Design review of a minibinder against FliW

A loop methionine, met by two binder helices at once, was the most distinctive residue of this site on the flagellar assembly factor FliW from Kineococcus. Everything said here about binding, structures and outcomes alike, was computed rather than measured.

Target sequence: MSIASDTKPKIEFVSPLMGFDQHTAFEIEALDDDGMFFTMQSTSDPSLRLVLADPQPFYPDYDAVIDGDTAKSLQIEDEGDGAILAIVNMAQGMEKATMNLFAPIVVNPKAHRAVQAMLYGEDHPLDAPLNPPAS

Starting binder: DEEERRRIILLLSFMVAFINFIIREAEEVSDDEEAREIIEELKEIKEDLKEILKDPKKIKRVKPEVLDYIIRILRRSEDIVEERIWEKEKKQ

Predicted structure:
């Protein structure tokens, strides 16, 4: 599956993104050739623009378990139908950027549907560093 | 050192993505001369980073001070672009 092959697919959230109840429709656009980073911009308020990252390259052991009701609401039929993306927080500069592994965005780009999943019961951090210090 | 090289690759990839993010914002204020200069400068840095990413030997030779220098350029560029966007919105 590749979100990066489409220029600006419109995605509809089946439930409002936390903190942005008035914004359900977004456009997602790739920020790199390898499909690691994306923008997600509200169609009703262009000033609302989020950066999303694929957590897999940064945290290979990350496993977001999406329940069956969520998969059904997104029309996910096969594992390849969905993508897991984390919201990136760059408020303290890019060198201190973090990703929210607790509440990822689950996207079905073919069905144009998304939701923010809250992964209760797992110990996933809200602020996982993109560039952790060297051990 | 394989883990260190992987972290450098991820950082460079994030830099390329962040450059594209800044360029898209700067295009909103493309009538501003400084914003146009930022777009052109960042395009050059992006091409250099992409060339480094394609060659494992160049990745091994990336020095931390070069990374810090690029980060400072990107931070300054984003600050300028955001200020120009805010100024444009304020005049409306």
């Amino acid at each position: 599956m590749s979100i990066a092959s489409d220029t600006k697919p419109k995605i509809e959230f089946v439930s409002p993104l936390m903190g942005f109840d008035q914004h359900t429709a977004f456009e997602i656009e790739a920020l790199d050739d390898d499909g690691m980073f994306f923008t997600m911009q509200s169609t009703s308020d262009p000033s609302l623009r989020l950066v999303l990252a694929d957590p897999q390259p940064f945290y290979p052991d990350y496993d977001a378990v999406i329940d069956g009701d969520t998969a059904k609401s997104l029309q996910i039929e096969d594992e390849g139908d969905g993508a897991i993306l984390a919201i990136v927080n760059m408020a303290q500069g890019m060198e201190k950027a973090t990703m929210n592994l607790f509440a990822p965005i689950v996207v079905n780009p073919k069905a144009h549907r998304a939701v923010q999943a809250m992964l209760y019961g797992e110990d996933h951090p809200l602020d996982a560093p993109l560039n952790p210090p060297a051990s | 050192d394989e883990e260190e090289r992987r972290r450098i690759i991820l950082l460079l990839s994030f830099m390329v993505a962040f450059i594209n993010f800044i360029i898209r914002e700067a295009e909103e204020v493309s009538d501003d001369e400084e914003a146009r200069e930022i777009i052109e400068e960042l395009k050059e840095i992006k091409e250099d980073l992409k060339e480094i990413l394609k060659d494992p030997k160049k990745i091994k030779r990336v020095k931390p001070e070069v990374l810090d220098y690029i980060i400072r350029i990107l931070r300054r560029s984003e600050d300028i672009v955001e200020e120009r966007i805010w100024e444009k919105e304020k005049k409306q």

That methionine, target M94, initially touched binder F14, M15 and F18 on helix 1 and I71 and L74 on helix 4. Helix 1 also covered the target's hydrophobic L31, F37, V51 and F58, with salt bridges around this patch. Each variant was made from the best binder so far, called the reference, and compared with it.

The first variant combined L10->F, F14->Y and E28->D on helix 1 with R75->L on helix 4, and was far inferior by the score. It had no reliable predicted placement. Binder F14 had sat among target F37, M90, M94, A97 and L130, where a tyrosine hydroxyl might lack a partner, though the other mutations could share the blame.

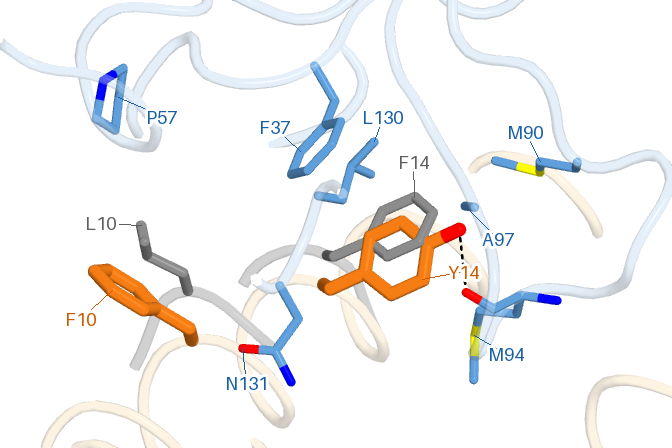
Binder F14->Y and L10->F near target F37, P57 and M94, with old side chains gray, new ones orange and target residues blue. Only one of the repeated predictions is pictured each time, with dashes for its possible hydrogen bonds; the text goes by what most predictions agree on, which may be fewer bonds.

R7->E, L11->Y, F14->D and R24->A, all on helix 1, also scored as far inferior. The binder's position again became uncertain. Placing a carboxylate in F14's hydrophobic pocket was a likely cause, but alanine also could not keep binder R24's salt bridge to target E29.

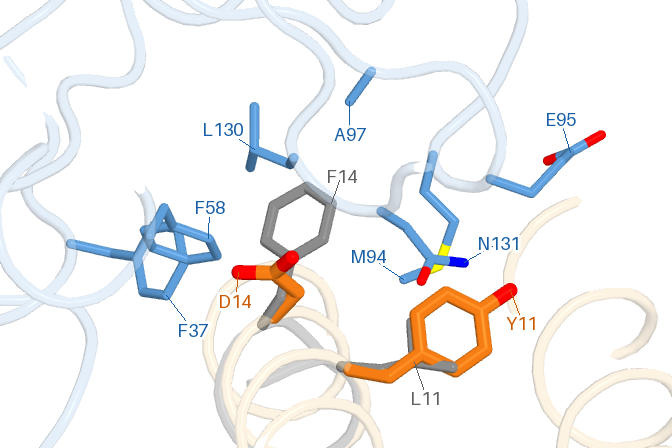
Binder F14->D and L11->Y, overlaid on the reference pose, near target F37, M94 and N131.

L10->I alone, on helix 1, was inferior by the score. Leucine had rested against target P57 and F58, whereas isoleucine kept only F58. Binder S13 also lost target M36, and binder F21 lost target T39. Branching closer to the backbone may have shifted how the helix sat.

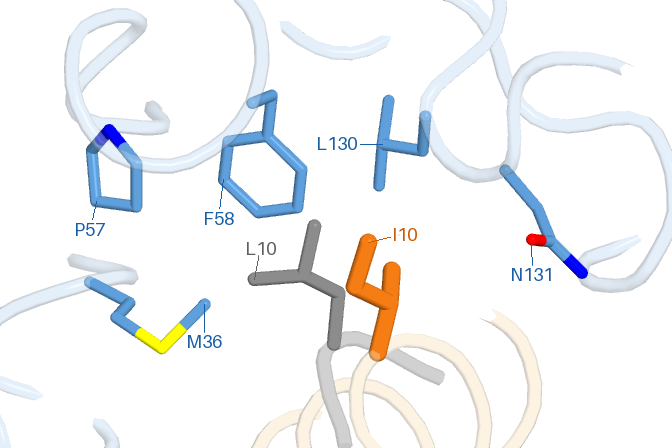
Binder L10->I with target M36, P57 and F58.

Pairing R75->D with E89->R on helix 4 gave a design superior by the score, and it became the reference. Binder position 75 traded a salt bridge with target E95 for contact with target G93 and M94, including a hydrogen bond to the M94 backbone, an interaction that suits a short carboxylate. Binder R89 reached target S47, where glutamate had made no lasting contact. Either gain might have offset the losses, which included binder E28's bridge to target R49.

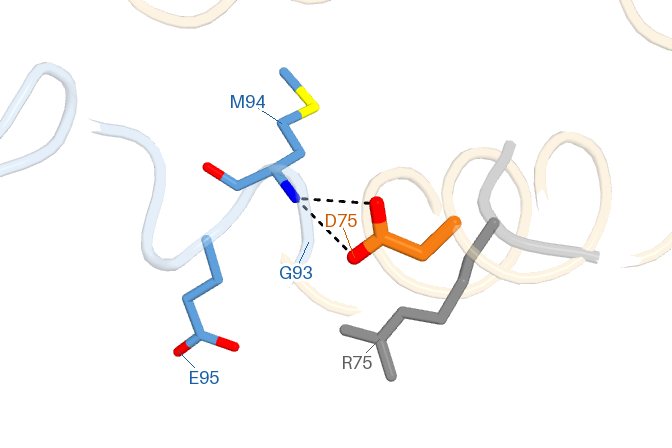
Binder R75->D with target G93, M94 and E95.

F21->Y on helix 1 left the score about level and was not kept. Both rings lay against target L31, R49 and V51, although tyrosine lost target M90. This partly polar surface apparently tolerated a hydroxyl.

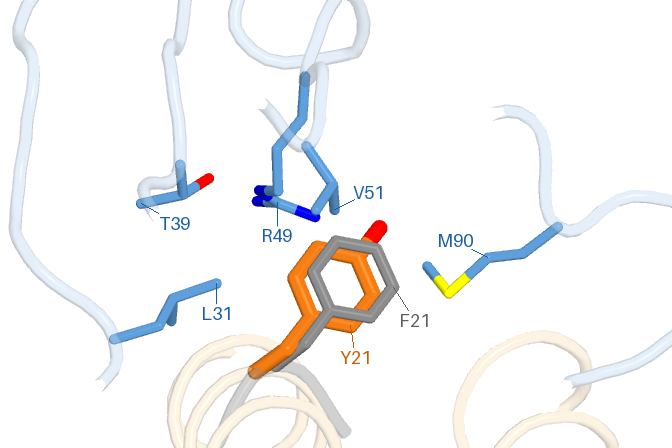
Binder F21->Y with target L31, R49, V51 and M90.

By the score, R24->I on helix 1 was superior, and it was carried forward. Arginine had bridged to target E29, hydrogen-bonded to the target A30 backbone and leaned on target L31. Isoleucine only grazed target E29, L31, T39 and R49, so the contacts did not explain the gain.

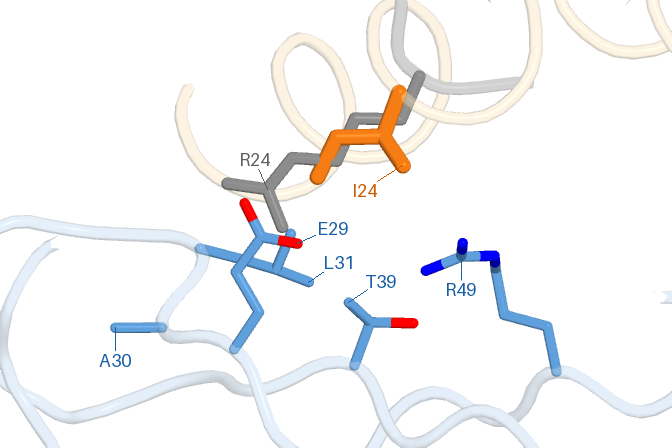
Binder R24->I with target E29, A30 and L31.

E3->K, M15->Q and I24->S on helix 1, with K50->P on helix 2, proved far inferior by the score. No dependable complex was predicted. Of the replaced residues, only M15 had made firm contact, with target M94. A polar amide there, or a proline disrupting helix 2, could have been responsible.

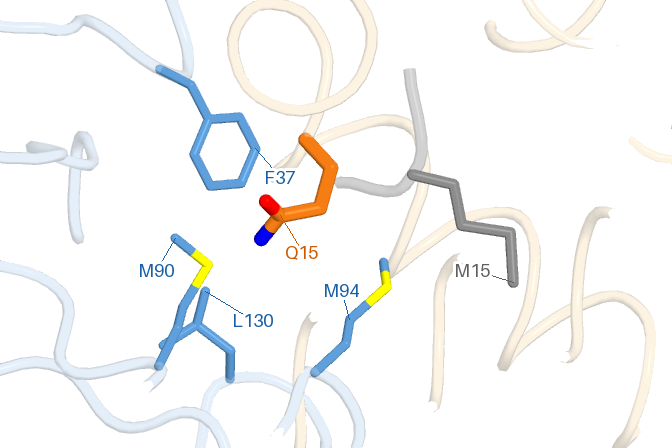
Binder M15->Q, overlaid on the reference pose, near target M90 and M94.

The helix 1 pair F14->V and E25->T was far inferior by the score. Valine kept target F37, M94 and L130 and added F58, but no longer reached M90 or A97. Binder D75 and R89 also lost their packing against the target. Binder position 25 only brushed target R49 before and after, so an underfilled pocket seemed the likelier cause.

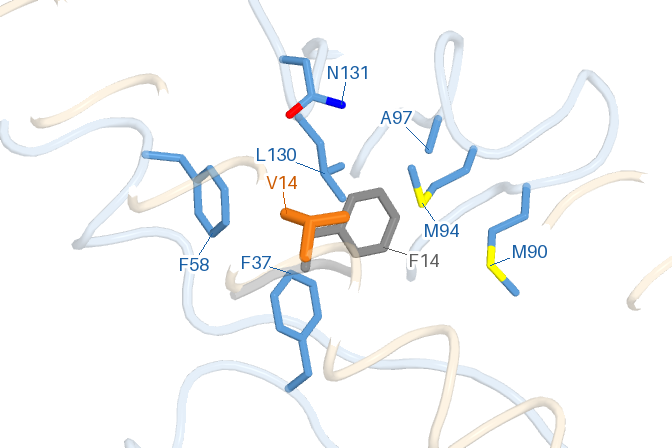
Binder F14->V with target F37, M90, M94, A97 and L130.

With L11->M and S13->A on helix 1 and L74->I and D75->E on helix 4, the binder scored as inferior. Its M11 gained target N131, its A13 kept target M36, and its I74 met target M94 more firmly. Binder E75 retained the backbone hydrogen bond but lost target G93. The longer acid may have fitted the loop less well, though its effect was not isolated.

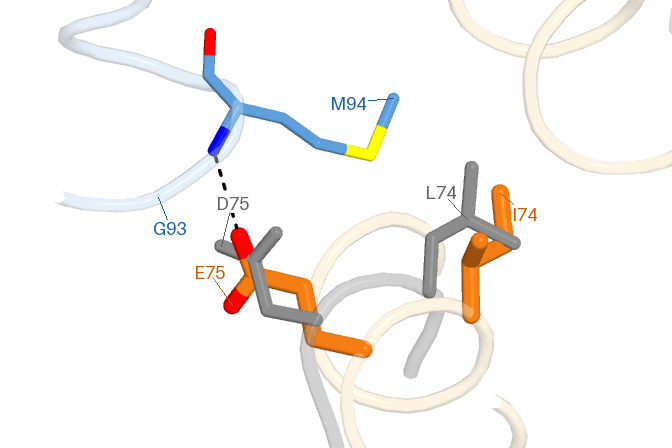
Binder D75->E and L74->I with target G93 and M94.

V66->T on helix 4 was superior by the score and entered the reference. Neither valine nor the similarly shaped, more polar threonine touched the target consistently, leaving the gain unexplained by contacts.

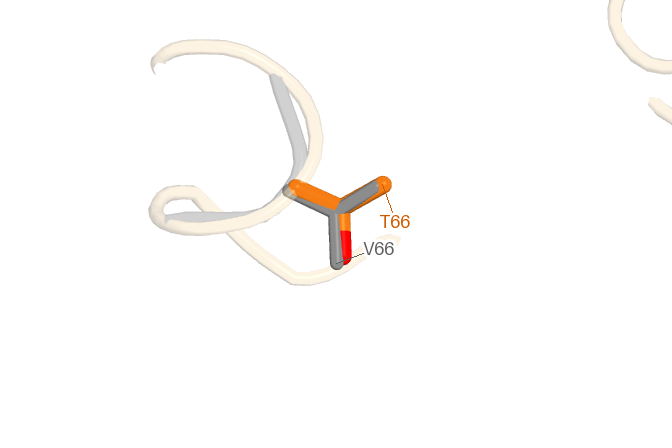
Binder V66->T, with no target residue near enough to draw.

A variant carrying E4->T, L11->F and F14->L on helix 1 and R89->V on helix 4 came out far inferior by the score. Binder F11 gained packing with target M94, E95 and N131, but binder L14, like valine earlier, missed target M90 and A97. Binder V89 gave up arginine's contacts with target P46 and S47, and binder D75 lost target G93 and M94. A new ring nearby apparently could not make up for these losses.

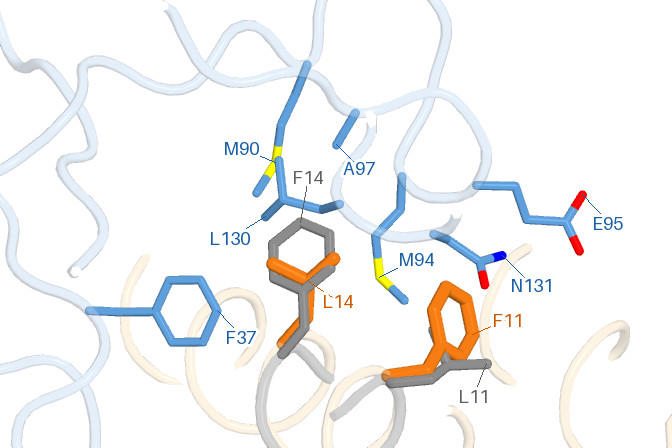
Binder F14->L and L11->F with target F37, M90, M94 and N131.

The score was essentially unchanged by E41->Q on helix 2, and the reference stood. Neither the acid nor the amide had a lasting target contact.

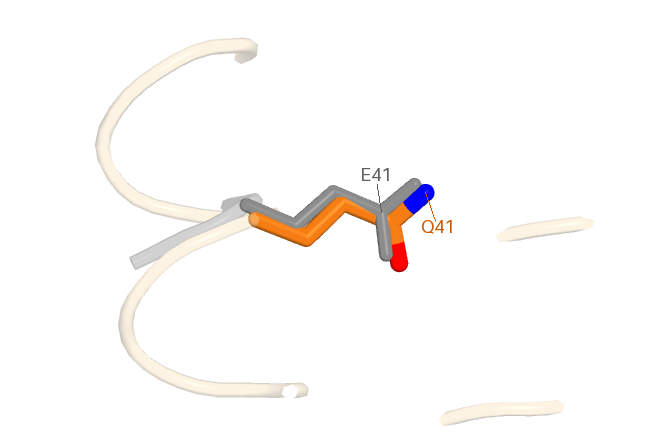
Binder E41->Q, with no target residue within drawing range.

Together, R6->K and A17->L on helix 1 were far inferior by the score. The binder could not be placed with confidence. Its R6 had hydrogen-bonded to the backbone of target P57, and its A17 had nestled against target L31 and F37. Leucine may have been too bulky there, or lysine a poor substitute in that bond.

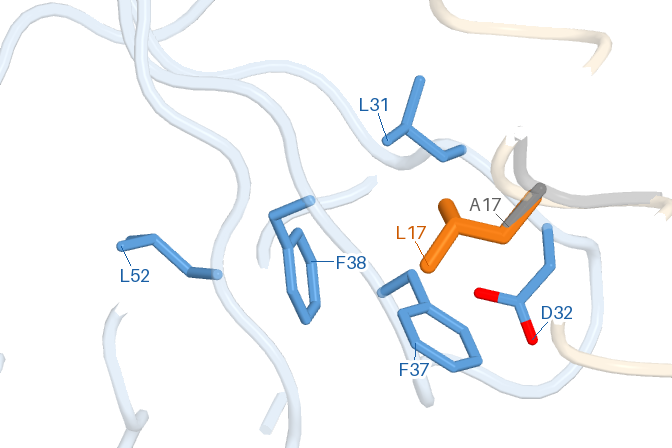
Binder A17->L, overlaid on the reference pose, near target L31, D32 and F37.

L10->E with S13->T, both on helix 1, scored as inferior. Threonine kept target M36 and added target D32. Glutamate kept target F58 but lost target P57, while binder F21 lost target T39. Both losses had also followed L10->I, suggesting that leucine's shape helped seat the helix.

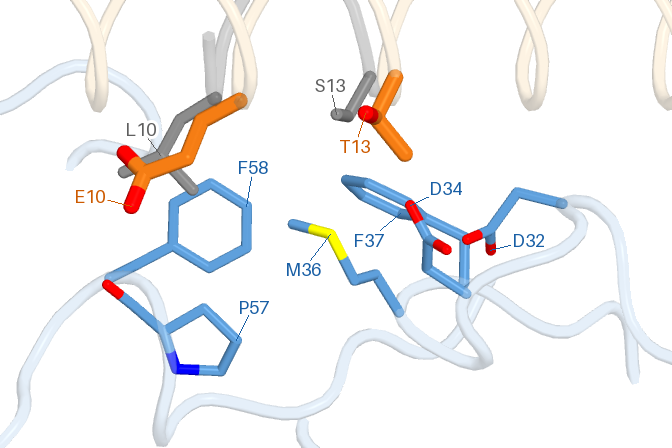
Binder L10->E and S13->T with target D32, M36, P57 and F58.

S13->K, F18->I and F21->Y on helix 1, plus D68->A on helix 4, made a variant superior by the score, and all were retained. Lysine kept target M36 and added a salt bridge to target D34. Binder I18 still met target M90 and M94, binder Y21 preserved the ring's contacts, and binder position 68 stayed off the interface, while binder I71 lost target M94. The new charge pair was a plausible contributor, but was never tested alone.

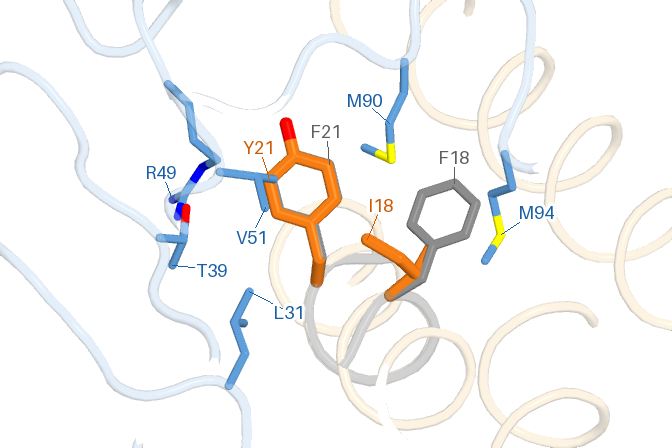
Binder F21->Y and F18->I with target L31, R49, M90 and M94.

Introducing A17->P and I18->R into helix 1 left the design far inferior by the score. Proline kept target L31 and F37 and added D32, while arginine kept target M94 but lost M90. Binder R6 and L10 both lost target P57, and binder L74 lost target M94. A distorted helix or a charge among the methionines probably outweighed new bridges from binder E25 and E28 to target R49.

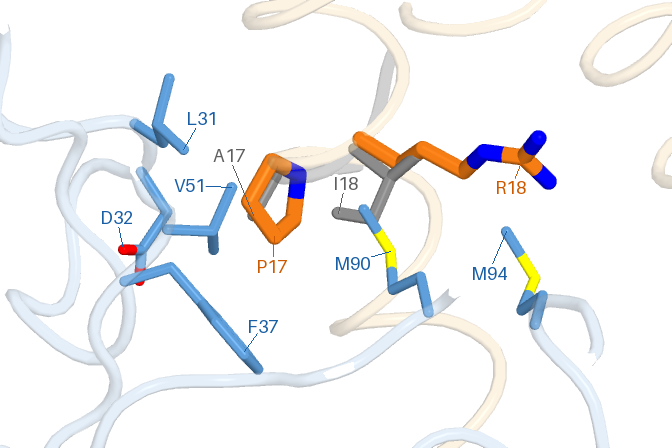
Binder A17->P and I18->R with target L31, F37, M90 and M94.

The best design overall carried S13->K, F18->I, F21->Y, R24->I, V66->T, D68->A, R75->D and E89->R. It was far superior to the start by the score, and its interface was predicted with confidence.

Final binder: DEEERRRIILLLKFMVAIINYIIIEAEEVSDDEEAREIIEELKEIKEDLKEILKDPKKIKRVKPETLAYIIRILDRSEDIVEERIWEKRKKQ

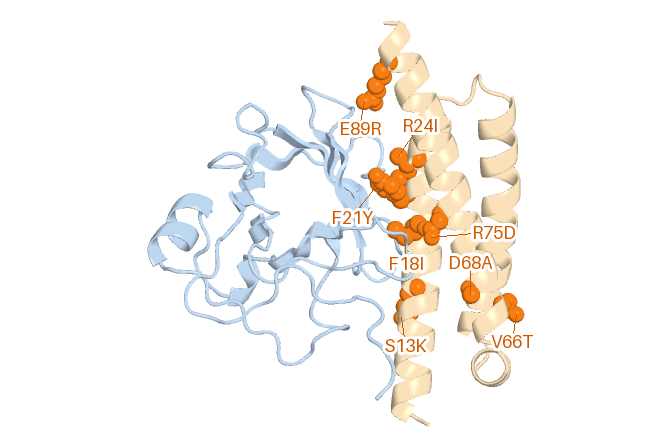
The final complex, with the target pale blue, the binder pale orange and side chains that differ from the start as orange spheres.

The predictions favored a hydrophobic face on binder helix 1, centered on F14 in the pocket of target F37, M90, M94, A97 and L130. Around it, they favored leucine at binder position 10 against target P57 and F58, a small alanine at 17 against target L31 and F37, nonpolar residues at 15 and 18 beside target M94, and phenylalanine or tyrosine at 21. At the rim, the best binder paired its K13 with target D34, while its R6, R7, N20, D75 and R89 hydrogen-bonded to the target backbone at P57, P132, L31, M94 and P46, respectively.

The predictions disfavored replacing binder F14 or L10, enlarging A17, putting charge on the hydrophobic face and inserting proline into helices, although only L10->I was tested alone among these. Salt bridges to target E29, R49 and E95 appeared dispensable, so predicted binding seemed to depend more on hydrophobic fit and backbone hydrogen bonds than on those charge pairs.